Mutational analysis of a nanobody designed against PTS sugar transporter subunit IIA

A surface that mixes exposed aliphatic side chains with arginines and histidines poses a double problem: a binder must cover the nonpolar groups without stranding the polar ones away from water. The site considered here, on PTS sugar transporter subunit IIA from Acidobacteriota, is such a surface. All structures and binding outcomes below are predicted, and none is measured.

Target sequence: MNGNGLETRLSRILDAECVRLGFRAATPDDAVERLLGPVLIREGFPPEAAASALEAIRNRERAGSTIVGNVALPHARVAGLKRIVASIGLNAEGVFESGPLATRVVLTFASPERATVEHLRFLAQVAQIFRADDVVPALLAAAGSGPGEVLEVLRARERA

Starting nanobody: EVQLVESGGGLVQPGGSLRLSCAASGFTFSNYNMAWFRQAPGKEREGVSGIGGGYGKTYYADSVKGRFTISSDNAKNTVYLQMNSLRPEDTAVYYCARVFAFGFPDDLLSLAQYWGKGTLVTVSS

Folding the sequences together gives this model.
Amino acid sequence: MNGNGLETRLSRILDAECVRLGFRAATPDDAVERLLGPVLIREGFPPEAAASALEAIRNRERAGSTIVGNVALPHARVAGLKRIVASIGLNAEGVFESGPLATRVVLTFASPERATVEHLRFLAQVAQIFRADDVVPALLAAAGSGPGEVLEVLRARERA
Amino acid sequence: EVQLVESGGGLVQPGGSLRLSCAASGFTFSNYNMAWFRQAPGKEREGVSGIGGGYGKTYYADSVKGRFTISSDNAKNTVYLQMNSLRPEDTAVYYCARVFAFGFPDDLLSLAQYWGKGTLVTVSS
Repeated sequence: MNGNGLETRLSRILDAECVRLGFRAATPDDAVERLLGPVLIREGFPPEAAASALEAIRNRERAGSTIVGNVALPHARVAGLKRIVASIGLNAEGVFESGPLATRVVLTFASPERATVEHLRFLAQVAQIFRADDVVPALLAAAGSGPGEVLEVLRARERA
Repeated sequence: EVQLVESGGGLVQPGGSLRLSCAASGFTFSNYNMAWFRQAPGKEREGVSGIGGGYGKTYYADSVKGRFTISSDNAKNTVYLQMNSLRPEDTAVYYCARVFAFGFPDDLLSLAQYWGKGTLVTVSS
């Protein structure tokens, strides 16, 4: 846990239920809703609050898309969260089509509204994990062995 | 190995112009976003401008809009910053970076993945 008690390590925030293999969505917005919506409900959000949180993420993506190469990182700070929550969807054949390249990894997350430092630290960690050209191939290879192996790849790269 | 090498800094009078270059290697340039940052003495590093790899989408901080122009040459794996109407307040070390995304100023520094060494720009009479 960091100084405010919030976990910011990606491999600790994701659990096996939040690693979705062979995941496919119709659009980037559909991917966010289907990946993170159930997590928000599990965190105790009423349906209207979960919908508002998902809208905040969509609005952030419209303001500055995070779809780059084979990866998307839709995210926002949202009211009502007590910790950072995340979900990842993977598909070697593509989660969705959004340009000349298929998006093969969607990592979506939401942070507590007041946890600006923790949010930015977490975002920096995620950007560093995905900086290397081999990270997506490594994640897709690990997906063949299951969610635990995906988490191991992420853990190995959290400090790289 | 990713490398980013800035050049073109120097001393210039207020109202003058400089063109910065950033030569990139070790990655597929057109698949990534690039940005210029700057850090004045005693201040935090701040985003200046960004450009999408092959597609020309651009971002400018409010303090430089209309004076600075970012561009790229994919054949040379090079990003440029044309700086016109320079002011003493533009004095800083300018850094080239590869960034995951841009267009949202509060997150831009966190999204930087690789950095150049910087090039000094001094605007003084």

Residues are numbered sequentially along each chain, without an antibody scheme. Each trial mutates the incumbent, meaning the best design so far.

Trial 1. Swapped into the starting design, A112Q is predicted to impair binding severely. Ala112, in CDR3, hydrogen-bonds through its backbone to target Gln128, whereas the variant cannot be placed reliably on the target. Glutamine may be too long for this position, but no dependable contacts are available to confirm it. Alanine stays.

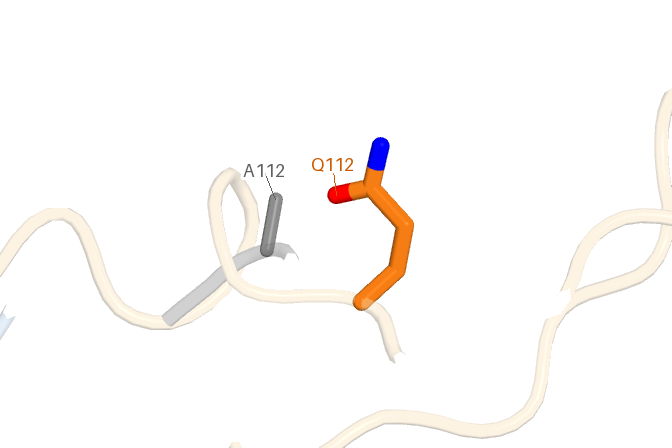
Close-up of A112Q, with the old side chain gray and the new one orange; target residues, blue in these views, are here too distant to be drawn. The close-ups each come from a single predicted structure, whose polar contacts are dashed; the text goes by what most predictions agree on, which may be fewer bonds.

Trial 2. In a word, the prediction for F102L with S110A is "better". In CDR3, Phe102 grazes target Gly64, and leucine extends this light contact to Arg60 and Ser65. Ser110 hydrogen-bonds to the backbone of target Leu120 and rests against Leu123 and Ala124; alanine loses the bond and only brushes that helix. Binder Gln113 gains packing against target Ala127. A nonpolar residue may suit the aliphatic helix face, although neither mutation can be credited alone. Both are carried forward.

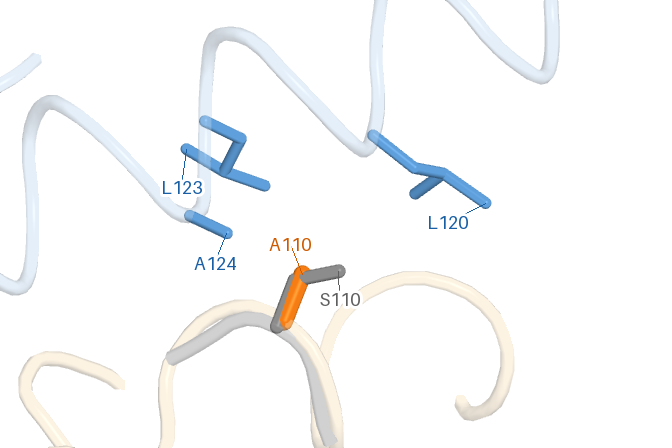
S110A beside target Leu120, Leu123 and Ala124.

Trial 3. The variant carrying F100I and Q113E has a far lower predicted affinity than the incumbent. In CDR3, Phe100 occupies a hydrophobic patch of target Val71, Leu73, Ala127 and Phe130, while Gln113 packs against and hydrogen-bonds to target Ala127 and Arg131. The variant yields no trustworthy complex. Glutamate cannot donate a hydrogen bond to the Ala127 backbone as glutamine can, which is a plausible cause, but this trial does not separate the mutations. Both are discarded.

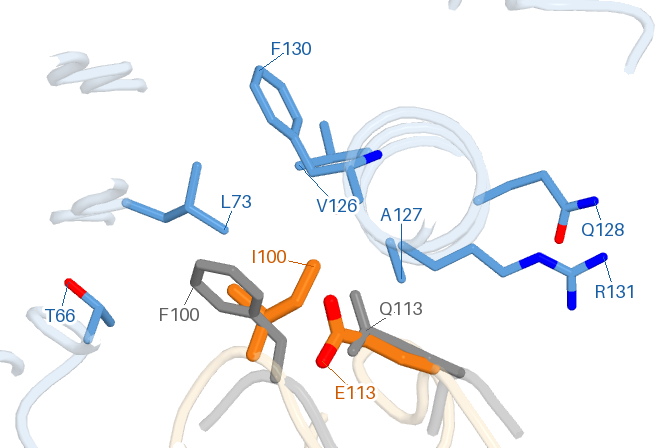
F100I and Q113E with target residues including Leu73, Ala127, Phe130 and Arg131.

Trial 4. If N31L is engineered into the incumbent, the target is expected to find it a looser partner. Asn31, in CDR1, lightly touches target Val68 and Gly69, and leucine settles against target Leu101 instead. The contacts do not explain the loss, though they show that a new hydrophobic contact need not help. Asparagine stays.

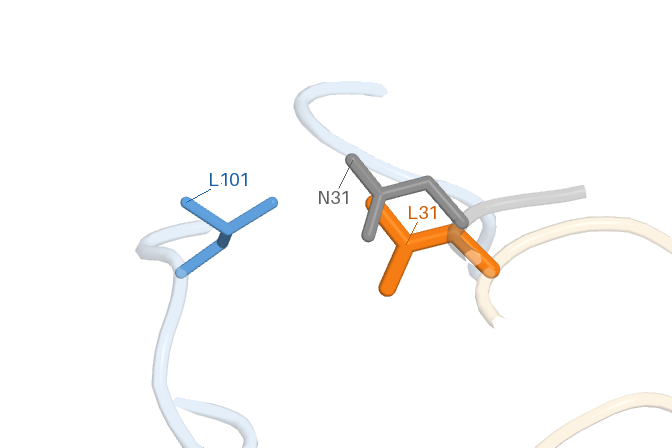
N31L beside target Leu101.

Trial 5. The computed consequence of G26S with F104Y is essentially preserved binding. CDR1 residue 26 skims target Asp133 as either glycine or serine. In CDR3, Phe104 lies against target Arg60 and Ala63, of which tyrosine retains only Arg60, while binder Tyr55 gains contact with target Val68. These small changes may offset one another. The incumbent stands.

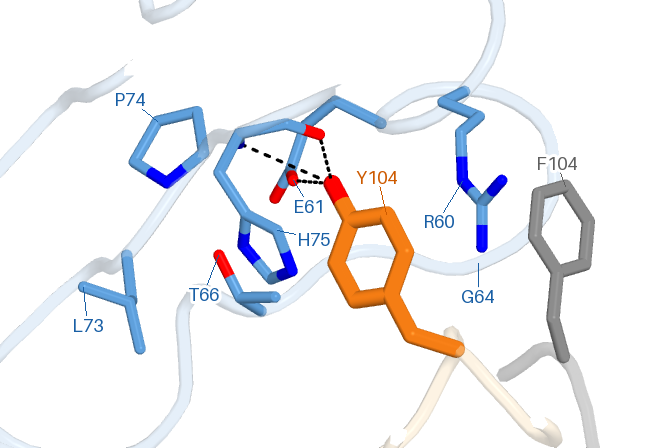
F104Y among target residues including Arg60, Gly64, Thr66 and His75.

Trial 6. Introduced into the incumbent, D107E boosts predicted binding. Asp107, in CDR3, forms a salt bridge with target Arg60 and contacts Leu123. Glutamate keeps both, hydrogen-bonds to target His75 and His119, and packs against His75 and Leu120. Binder Asp106 also gains a salt bridge to target Arg77. The extra methylene probably lets the carboxylate reach both histidines without leaving the arginine. The mutation is carried forward.

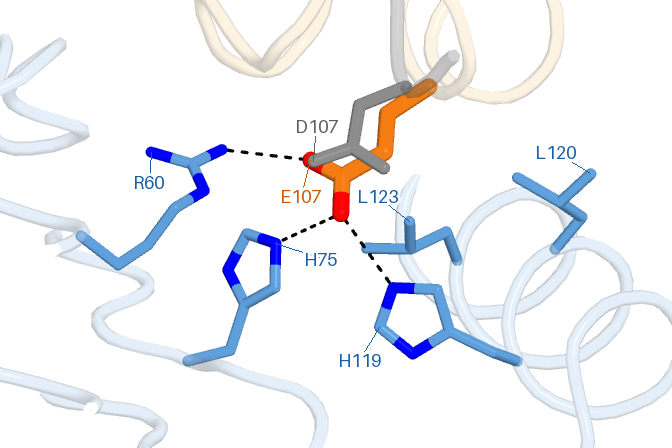
D107E with target Arg60, His75, His119, Leu120 and Leu123.

Trial 7. For F100I with A110F, the prediction is best summed up as neutral. Ile100 covers the same target residues as phenylalanine (Val71, Leu73, Val126, Ala127 and Phe130), and Phe110, like the incumbent's alanine, lies against target Leu120 and Ala124. Binder Phe104 gains contact with target Gly64, while Asp106 loses its salt bridge. Tolerance of isoleucine here points to Q113E as the likelier liability in trial 3, although the backgrounds differ. Neither mutation is kept.

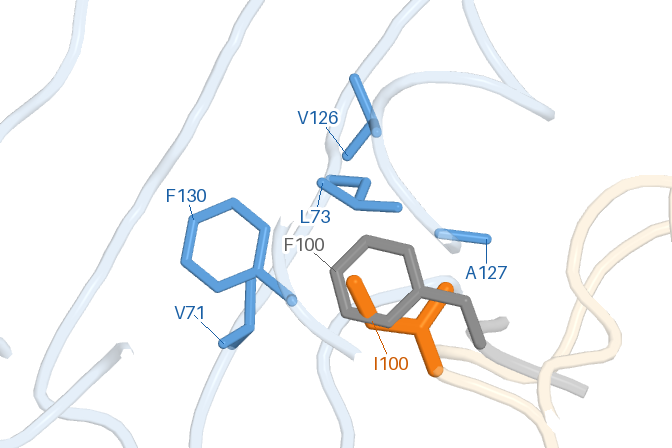
F100I against target Val71, Leu73, Val126, Ala127 and Phe130.

Trial 8. With Y55K and A112N, modelled affinity appears about the same as the incumbent's. CDR2 residue 55 has no persistent target contact in either form. Asn112 preserves the bond to target Gln128, which uses the binder's backbone, so alanine is apparently not obligatory there. Binder Phe100 exchanges target Ala127 and Phe130 for Thr66 and Val68. The incumbent is retained.

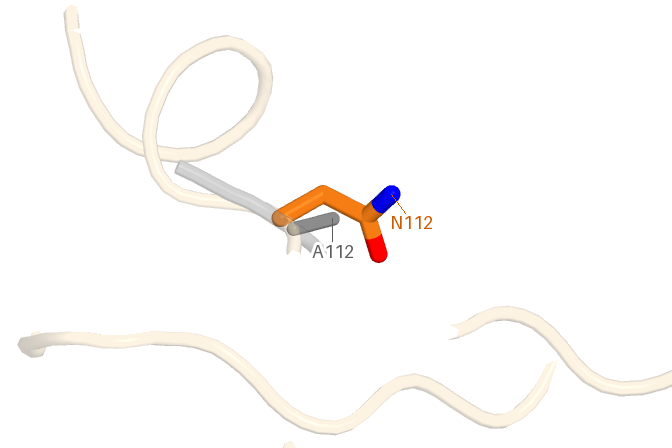
A112N, with no target residue near enough to be drawn.

Trial 9. If T28P and D106N are introduced, the target is predicted to find the nanobody a largely unchanged partner. Thr28, in CDR1, makes no lasting contact, and proline just reaches target Asp133. In CDR3, Asn106 gives up the salt bridge to target Arg77 for glancing contacts with Arg77 and Leu120. That bridge seems to contribute little, as trial 7 also suggests. Neither mutation is adopted.

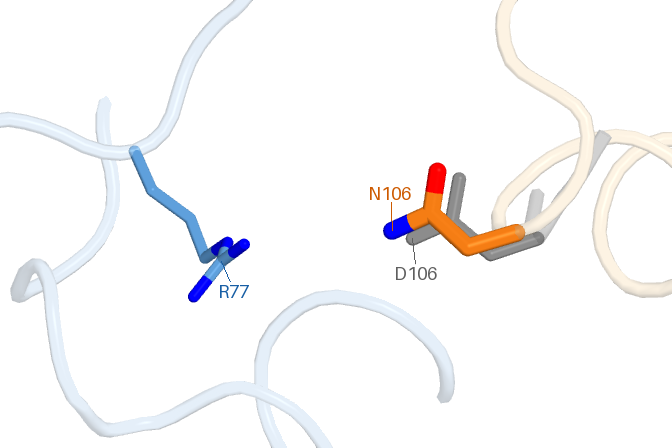
D106N beside target Arg77.

Trial 10. The predicted consequence of N31S is roughly preserved binding. Serine keeps a faint contact with target Val68 and loses that with Gly69. Given the result with leucine, this peripheral position may prefer a small polar residue. Asn31 remains.

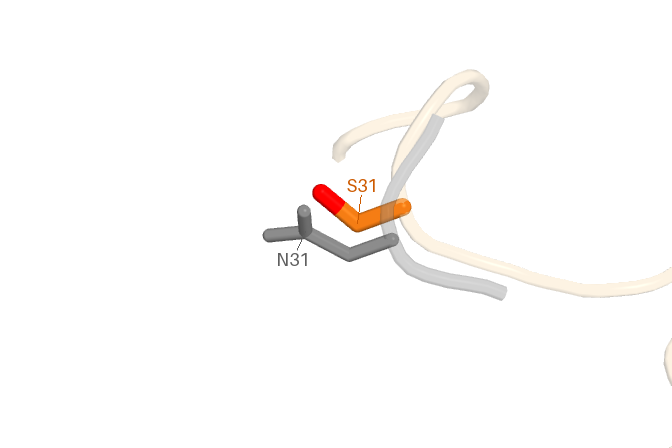
N31S, with no target residue within drawing distance.

Trial 11. Placed in the incumbent, K57T does not appreciably alter computed binding. Lys57, in CDR2, only brushes target Ser65, and threonine has no consistent contact, so there is presumably little to lose. The mutation is not kept.

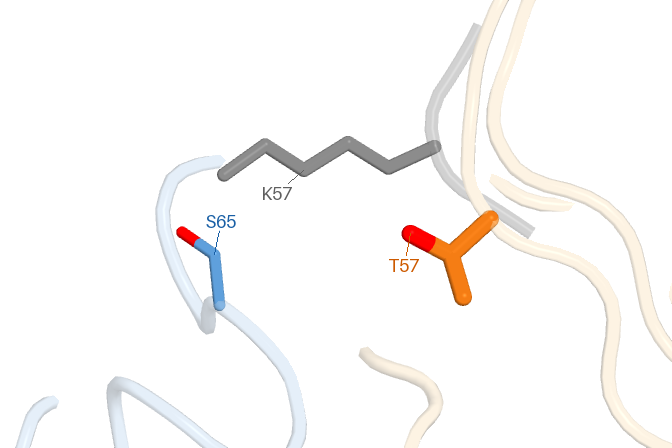
K57T near target Ser65.

Trial 12. In a word, F100M with Y114R is predicted to be neutral. Methionine covers the hydrophobic patch except for target Val71. Tyr114, in CDR3, packs against and hydrogen-bonds to target Arg131; arginine retains the packing but loses the bond and brings two positive charges together. The contacts do not explain why this costs so little. The incumbent stands.

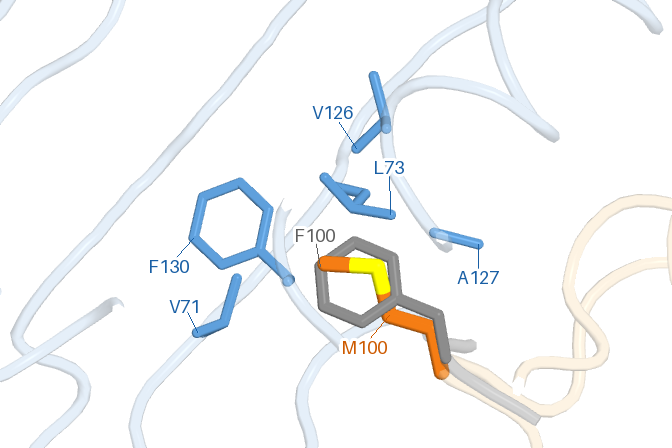
F100M with target Val71, Leu73, Val126, Ala127 and Phe130.

Trial 13. The variant bearing G52I and A110L shows much lower modelled affinity than the incumbent. Leu110 still meets target Leu120 and Ala124, and CDR2 residue 52 has no stable target contact before or after. However, the nanobody shifts: its Tyr55 reaches target Pro100, while its Tyr32, Arg98 and Ala112 lose hydrogen bonds to target Asp133, Arg131 and Gln128, respectively. Because position 110 accommodates phenylalanine in trial 7, the likelier cause is G52I, whose branched side chain may distort the binder's loops. Both mutations are discarded.

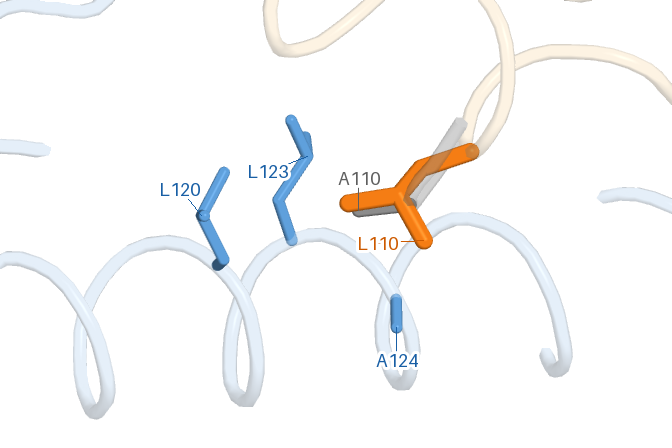
A110L beside target Leu120, Leu123 and Ala124.

Trial 14. If R98E and G103D are built into CDR3, the nanobody is expected to be a far looser partner. Arg98 hydrogen-bonds to the backbone of target Arg131, whereas glutamate forms a salt bridge with its side chain. Gly103 grazes target Arg60, but aspartate only skims Gly64 and Ser65. Although binder Phe100 gains contact with Arg131, Ala110 leaves target Ala124, and Ala112 and Gln113 lose their bonds to target Gln128 and Ala127. The new ion pair apparently cannot repay the disruption along this helix, whichever mutation causes it. Neither is kept.

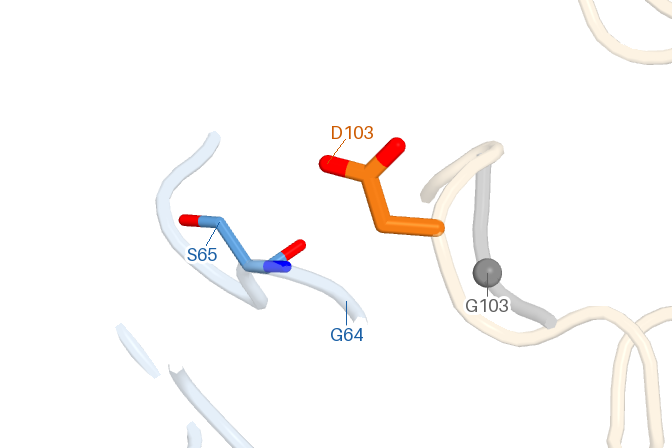
G103D near target Gly64 and Ser65, with the old binder superposed on the new pose.

Trial 15. The computed consequence of T28S is little change in binding. Neither threonine nor serine engages the target steadily from this CDR1 position, and binder Ala110 loses contact with target Leu120 at no evident cost. Threonine stays.

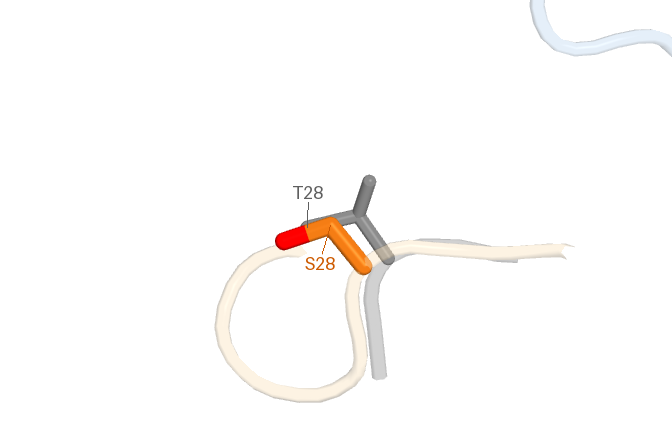
T28S, with no target residue close enough to appear.

Trial 16. Swapped into the incumbent, F100L and G103S improve predicted binding. Leu100 contacts the same five hydrophobic target residues as phenylalanine, while Ser103 turns a glancing contact with target Arg60 into a hydrogen bond. Binder Tyr55 gains packing against target Val68 and Gly69, as does binder Ala101 against target Leu73. Either the new bond or closer seating around leucine could account for the gain. Both mutations are carried forward.

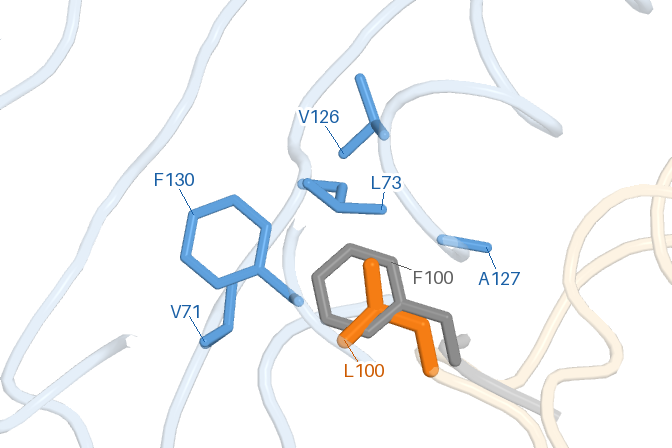
F100L against target Val71, Leu73, Val126, Ala127 and Phe130.

Trial 17. Put briefly, the prediction for L111R is "far worse". Leu111, in CDR3, rests on target Leu123, and with arginine no reliable binding mode emerges. Burying a charge against this nonpolar helix face is probably too costly. Leucine stays.

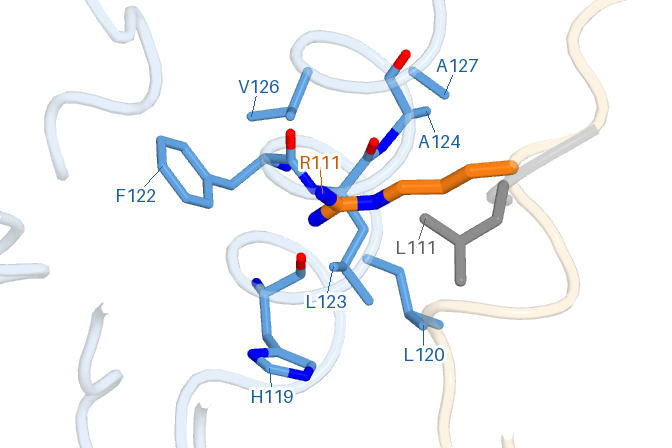
L111R superposed on the earlier design's pose, with target residues including Leu120, Leu123, Val126 and Ala127.

The best design is that of trial 16. It carries F100L, F102L, G103S, D107E and S110A, all in CDR3, has a confidently modelled interface, and is predicted to bind far better than the starting nanobody.

Final sequence: EVQLVESGGGLVQPGGSLRLSCAASGFTFSNYNMAWFRQAPGKEREGVSGIGGGYGKTYYADSVKGRFTISSDNAKNTVYLQMNSLRPEDTAVYYCARVLALSFPDELLALAQYWGKGTLVTVSS

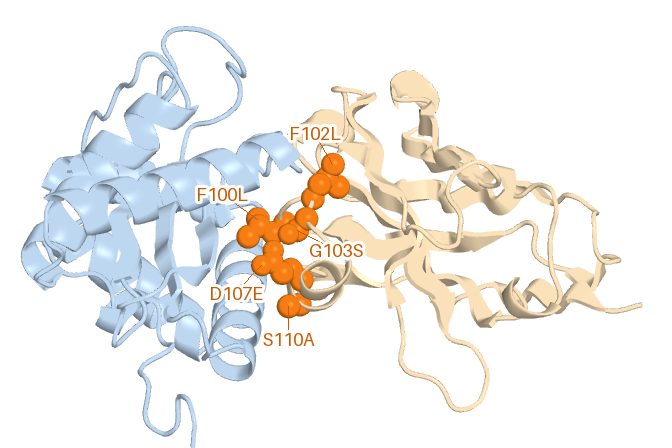
The final complex, with the target pale blue, the binder pale orange and side chains that differ from the start as orange spheres.

The predictions favor a binder whose CDR3 pairs hydrophobic coverage with well-placed polar groups. Position 100 calls for a sizeable nonpolar side chain on the patch around target Leu73, Val126 and Phe130; leucine, phenylalanine, isoleucine and methionine all appear to fit. Leucine at 111 covers target Leu123, while position 110 can accept alanine or something as large as phenylalanine. At 107, glutamate is favored over aspartate, linking target Arg60, His75 and His119 in the only gain traced to a single mutation. Serine at 103 and an aromatic residue at 104 also engage Arg60.

The predictions further favor preserving the hydrogen bonds from binder Tyr32, Arg98, Ala112 and Gln113 to the target segment spanning Ala127 to Asp133. They disfavor arginine at 111, glutamine at 112 and leucine at 31. Paired mutations additionally cast suspicion on acidic residues at 98, 103 and 113 and on bulk at 52. An added salt bridge or hydrophobic contact is not expected to help if it comes at the expense of that hydrogen-bond network.